# Reshaping a nanobody against a DUF6879 protein

A tryptophan sits in a loop of the target, a DUF6879 domain-containing protein from Actinomycetes, beside helices rich in charged side chains. The binder is a nanobody, and both chains are numbered sequentially. Nothing here is measured: the structures are computed, and each change is judged from its modelled interface.

Target: MRDLLNHAHGTQLTSAEYRADFGDRFWNAGPDGFWKIERRQTFQEPRDESWRAFNTGDWPTALRLIEEQRPDLEAEGRRLAEENIDAFRVRVVELPLTPYLAWELHLLRLVAETADQVRVIGPETAQPFEPLPELVLLGADVTYEVLYDDEGIAAGAARYIDRELTAACRQSLRQMFATGEDIQTFFEREVAPLPPPVG

Starting nanobody: EVQLVESGGGLVQAGGSLRLFCAASGFTSSNGWRAWLRQAPGKRREWVALIIHGGNILYADSVKDRFTISRDNAKNTVSLQMNSLKPEDTAIYFCARSIEYAFRLWGQGTQVTVSS

Computed backbone of the complex, before any changes:
Amino acid sequence: MRDLLNHAHGTQLTSAEYRADFGDRFWNAGPDGFWKIERRQTFQEPRDESWRAFNTGDWPTALRLIEEQRPDLEAEGRRLAEENIDAFRVRVVELPLTPYLAWELHLLRLVAETADQVRVIGPETAQPFEPLPELVLLGADVTYEVLYDDEGIAAGAARYIDRELTAACRQSLRQMFATGEDIQTFFEREVAPLPPPVG
Amino acid sequence: EVQLVESGGGLVQAGGSLRLFCAASGFTSSNGWRAWLRQAPGKRREWVALIIHGGNILYADSVKDRFTISRDNAKNTVSLQMNSLKPEDTAIYFCARSIEYAFRLWGQGTQVTVSS
């Protein structure tokens, strides 16, 4: 998928600019909806309270802070339904789970219960599409590549306003999603039995 | 239920000031973004100012150096100080919250009208 982006002209956005641009566009996504893929097995989330608790070894607090997001996520799910916007996520997961993924999958399970459709794929399913950028697709013509610094902290995005690029990316994500496992099933098998991760 | 309630709007002459307030209830998480957006007649709703927990502040170019966003975590409120108001600032102003990606919640808004 990287090759598709190499032939397109992107606009660099800071993290705050990305959030603002995405927010301005999201509720007009229309029938093509929202798509996201995450390929990396770990990130750093210093601005996330739950991640900080996980990272310092306070697993009960990390889980509680994730659950405290439920009212917000339920409200988001109701708004998606009201606006008739479908939201899809593909998470590439390698086994054994990294500590980050053991934490993140608790949040993604909650997201799937409340708002988005979330499926897990293995690296073998992802292989025909490698190298995979971290992508967010919005509506018919917006592609974001989410960028990360050397420490793995989110550092803005490259935005592409390109209908053909976005359609090609969405088709690839749709193919991966179609083969993916529902996150609730994956979670019960691979995550729920694990001892607290060491962050 | 998560609720956001805007207040502090009104009629003001050009060059004047107003302070908007956003009271929030129904959530305990301090994660995510808080924002002010506005919608002028016949236009799309557009962001004005953003603030994240412990983080960055961003203003739209049209309001930079005139507006100031601030957050009071203890009261779960966000405010927008608007100085040097212009007729083009006339709009309904909404506060919003986002955790994952979109500004998904906003209240009924508060009308700001700037007369020349």

Initially, binder A102 and W106 rest against that tryptophan, target W27. Binder R97 and R104 pair with target D72, and binder E100 with target R89.

## G32V and H53P

This variant is a far better predicted binder and becomes the best design so far. In CDR1, V32 grazes target D72, where glycine made no lasting contact. In CDR2, P53 brushes target R47 and E49 instead of R52. The pose shifts, and binder T28 and N31 gain hydrogen bonds to target E68 and Q69. Both swaps restrict the backbone, so they may act through loop shape.

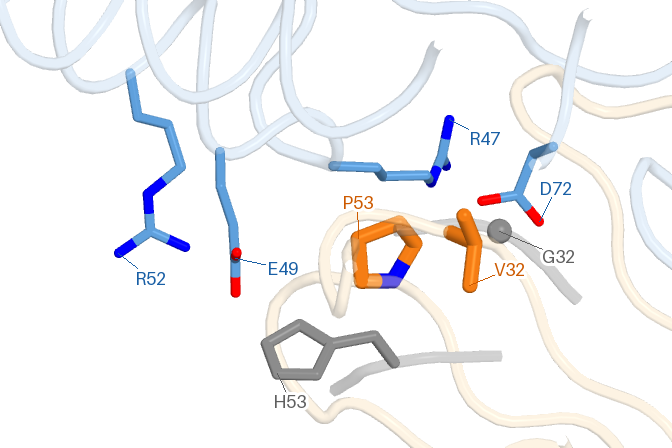
H53P and G32V near target R47, E49, R52 and D72, with old side chains gray, new ones orange and target residues blue. The close-ups each come from a single predicted structure, whose polar contacts are dashed; the discussion ignores those that don't recur across predictions.

## S29K, I52W, I99H and Y101F

The result is a far poorer predicted binder, with no reliable pose. Binder S29, I52 and I99 had lain against target E68, R47 and L73, respectively, and their replacements may crowd the interface. Y101F also removes the hydroxyl available to bond with target K36.

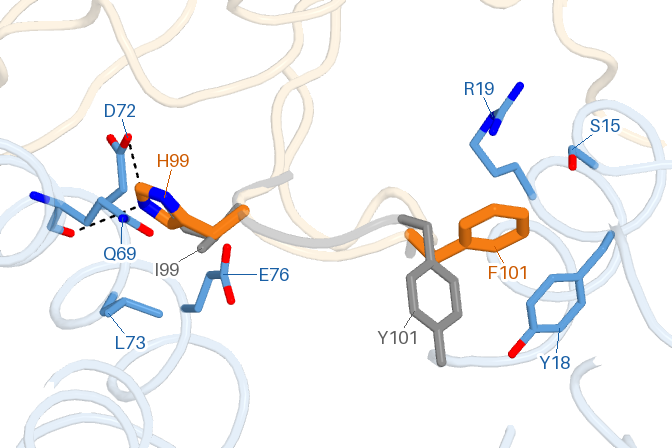
I99H and Y101F with target Y18, R19, Q69, D72 and L73.

## W33D, L58Y and A102E

Again the variant is a far poorer predicted binder, and its placement is uncertain. Binder W33 had packed against target R19 and R47, and A102 against target F22, while L58 had no stable contact. Losing the broad indole could matter, but the swaps cannot be separated.

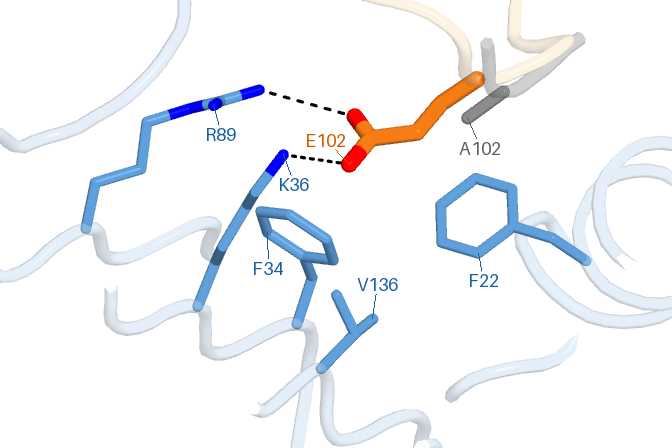
A102E among target F22, K36 and R89.

## T28N, I52T and F103M

These swaps give a far poorer predicted binder without a dependable pose. They alter the binder's hydrogen bond to the target E68 backbone and its packing on target R47 and R19, respectively. Which change matters is unclear.

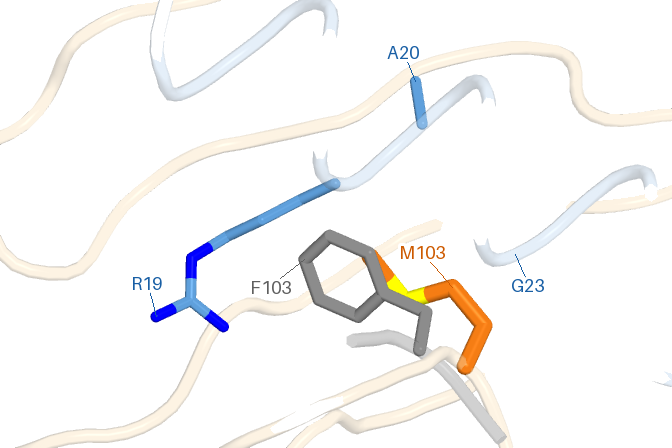
F103M beside target R19, A20 and G23.

## S29F, R97F and Y101S

This too is a far poorer predicted binder, with no settled position. R97F removes the charge that paired with target D72, Y101S removes the ring lying on target Y18 and R19, and S29F adds bulk beside target E68 and Q69. Any of these could contribute.

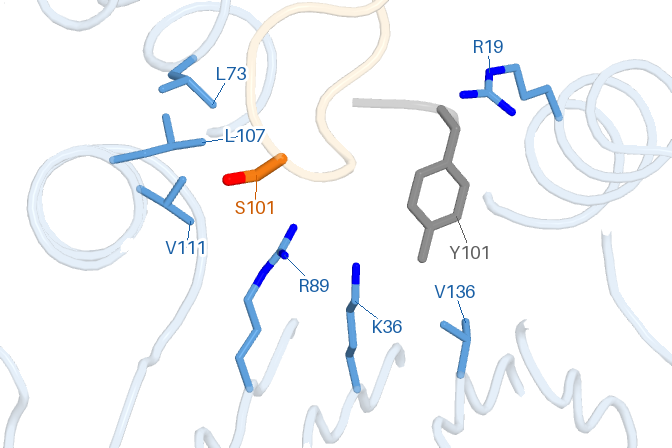
Y101S, laid onto the earlier design's pose, with target R19, K36 and R89.

## I52D, G54V, A102E and F103L

Together these make a better predicted binder, and all are kept. In CDR2, D52 adds a salt bridge to the packing on target R47, while V54 settles against target R47 and R52. In CDR3, E102 keeps the contact with target F22, hydrogen-bonds to Y18 and pairs with K36. Binder L103 still packs on target R19.

Placing acids beside the target's basic residues plausibly helps. Yet A102E also appeared in a far poorer variant, so its companions seem to matter.

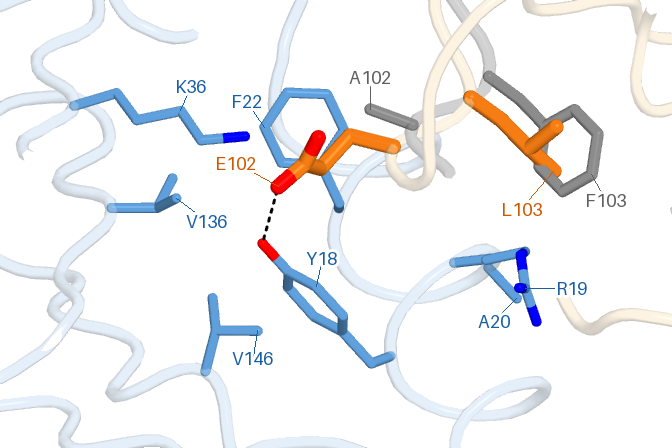
A102E and F103L with target Y18, R19, F22 and K36.

## N31T, L58F and E100L

The variant is a far poorer predicted binder. Binder N31 had hydrogen-bonded to target D48, E49 and Q69, whereas threonine only skims E49 and S50. Binder L100 trades the salt bridge with target R89 for packing that includes L73, L107 and V111. Binder F58, like leucine, just reaches target A16. The new hydrophobic contacts apparently do not offset the lost polar ones.

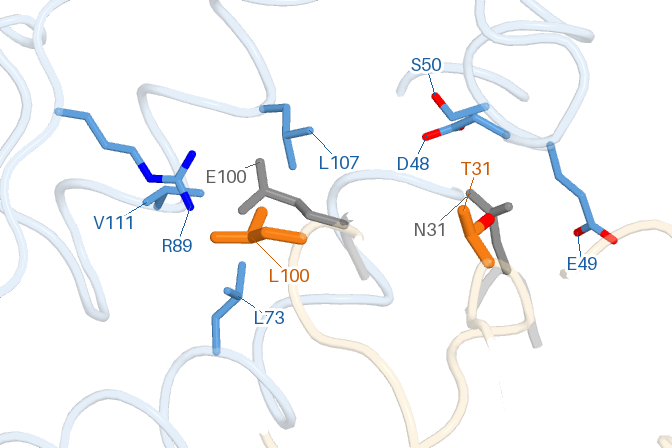
N31T and E100L with target D48, E49, R89 and L107.

## V54N, I57A, I99R and Y101G

Here we get a far poorer predicted binder. Binder Y101 had packed on target S15, Y18, R19 and A154 and hydrogen-bonded to S15 and the G156 backbone; glycine leaves only faint contacts, a likely cost. Binder R99 pairs with target E76 but approaches the positive R89. Binder N54 exchanges packing for a hydrogen bond to target R52, and position 57 still makes no steady contact.

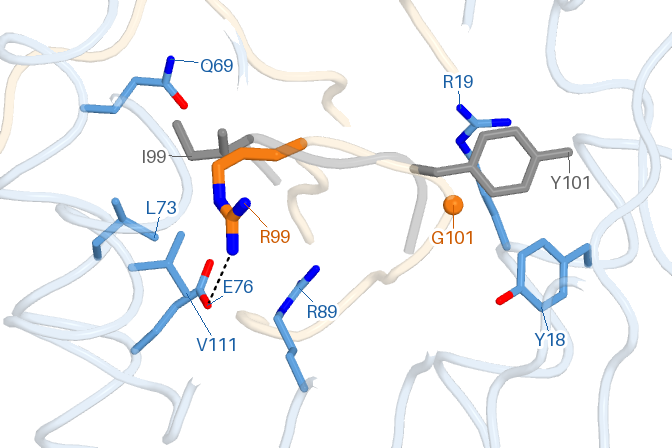
Y101G and I99R with target Y18, R19, E76 and R89.

## W33D, E100R and Y101G

This combination is also a far poorer predicted binder. Binder D33 pairs with target R19 but loses R47, and G101 hardly reaches R19. Binder R100 packs on target L107 without a salt bridge. Removing both aromatic rings around target R19 probably costs more than the new ion pair returns.

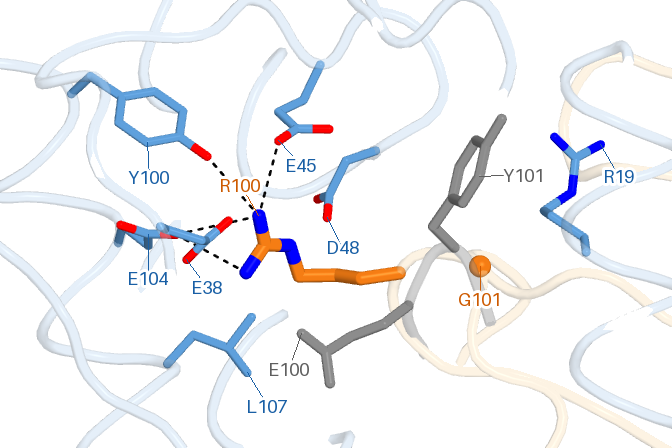
Y101G and E100R with target R19, E104 and L107.

## T28A, P53R, Y101W and R104G

A far poorer predicted binder results, with no trustworthy pose. Binder A28 lacks a hydroxyl for the target E68 backbone, R53 puts positive charge where proline met target R47, and W101 enlarges a well-packed ring. Binder G104 cannot make arginine's salt bridges to target E76 and D116.

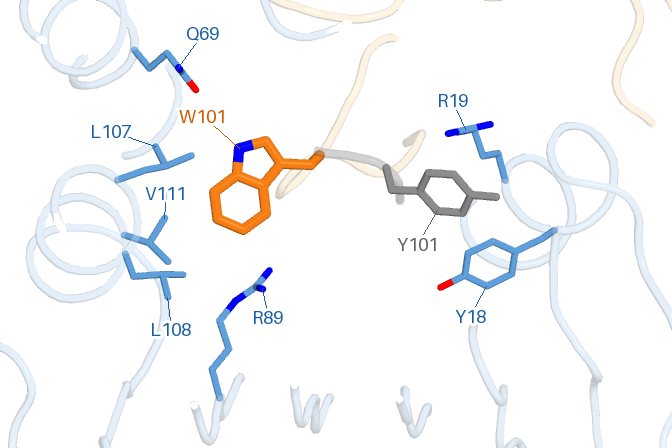
Y101W with target Y18, R19, R89 and L107.

## S29F, D52E, P53T and L105I

These conspire to give a far poorer predicted binder. Binder F29 loses serine's contacts with target E68 and Q69. Binder E52 preserves the salt bridge to target R47, but T53 moves from R47 to E49. Binder I105 only grazes target D72 and E76, where leucine packed on A75 and E76, perhaps because isoleucine branches closer to the backbone.

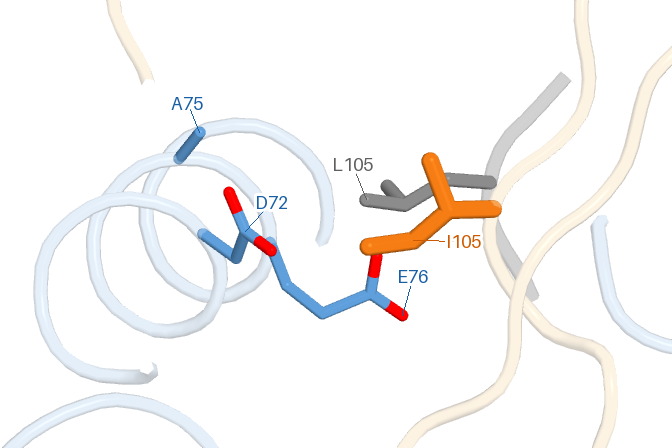
L105I beside target D72, A75 and E76.

## N56P and R104H

The pair yields a far poorer predicted binder that cannot be placed reliably. Binder N56 only brushed target R47, whereas R104 lay on target F22 and F26 and paired with E76 and D116. Shorter, mostly neutral histidine is the likelier problem, though proline could distort CDR2.

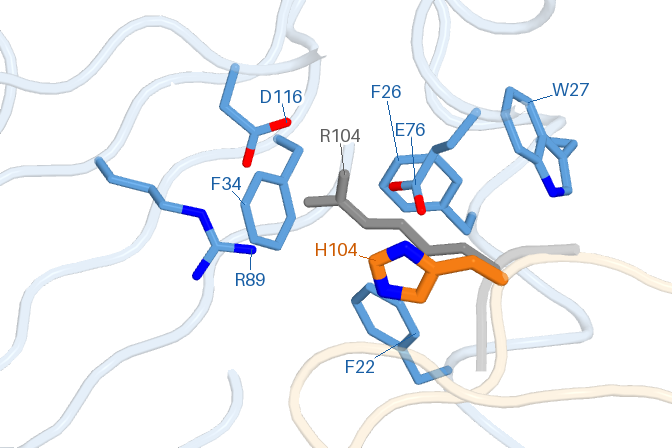
R104H among target F22, F26, E76 and D116.

## L58Y, I99P and E100R

This variant is a better predicted binder and replaces the best design so far. Binder Y58 hydrogen-bonds to target R47, where leucine only brushed A16. Binder P99 keeps the packing on target Q69, D72 and L73 and may stiffen CDR3. Binder R100 gives up pairing with target R89, now a nearby like charge, and bridges to E76 and D116. Both L58Y and E100R appeared in far poorer variants, so any benefit seems to depend on context.

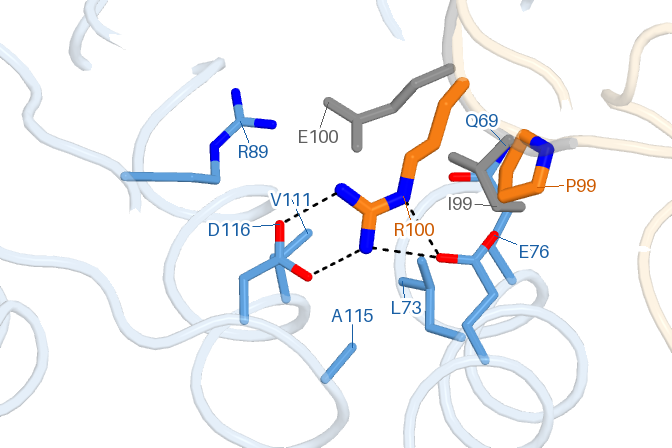
E100R and I99P with target L73, E76, R89 and D116.

## W33D and I57A

The outcome is a poorer predicted binder. Binder D33 forms a salt bridge with target R19 but gives up R47, and binder T28 loses its bond to target E68. Since position 57 has no stable contact either way, the missing indole is the likelier cause.

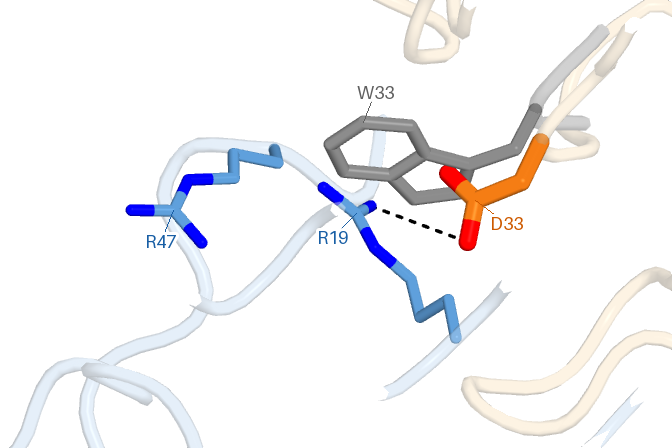
W33D between target R19 and R47.

## W33D, N56E and Y101G

This variant is likewise a poorer predicted binder. Binder D33 pairs with target R19 without packing on it, and E56 loses a light touch on target R47. Binder G101 abandons tyrosine's contacts with target S15, Y18, V146, A154 and G156. Once more, charge seems a weak substitute for aromatic surface.

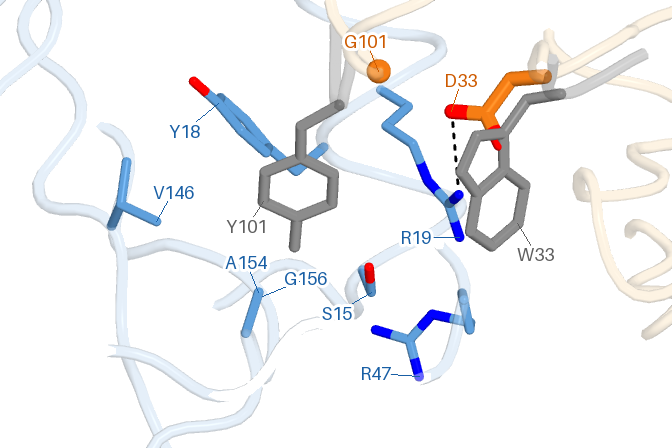
Y101G and W33D with target S15, Y18, R19 and R47.

## What this target wants

The best design overall carries G32V, I52D, H53P, G54V, L58Y, I99P, E100R, A102E and F103L. It is a far better predicted binder than the start, with a confidently modelled interface.

Final nanobody: EVQLVESGGGLVQAGGSLRLFCAASGFTSSNVWRAWLRQAPGKRREWVALIDPVGNIYYADSVKDRFTISRDNAKNTVSLQMNSLKPEDTAIYFCARSPRYELRLWGQGTQVTVSS

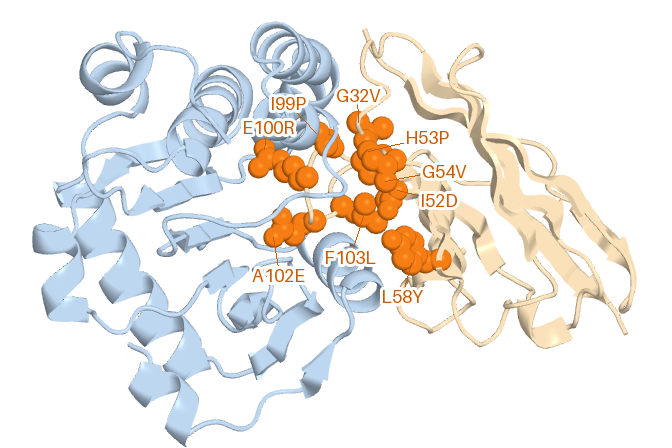
The final complex, with the target pale blue, the binder pale orange and side chains that differ from the start as orange spheres.

The predictions favor aromatic packing around target R19, supplied by binder W33 and Y101. They favor matched charges nearby: binder D52 facing target R47, E102 facing K36, R97 facing D72, and R100 and R104 facing E76 and D116. Small polar side chains at binder T28, S29 and N31 suit the target surface around E49, E68 and Q69. Binder P53, V54, P99 and L105 provide compact nonpolar packing, and Y58 adds a hydrogen bond to target R47.

The predictions argue against replacing binder W33, Y101 or R104, or enlarging S29. No swap was tested alone, so these preferences are inferred from combinations.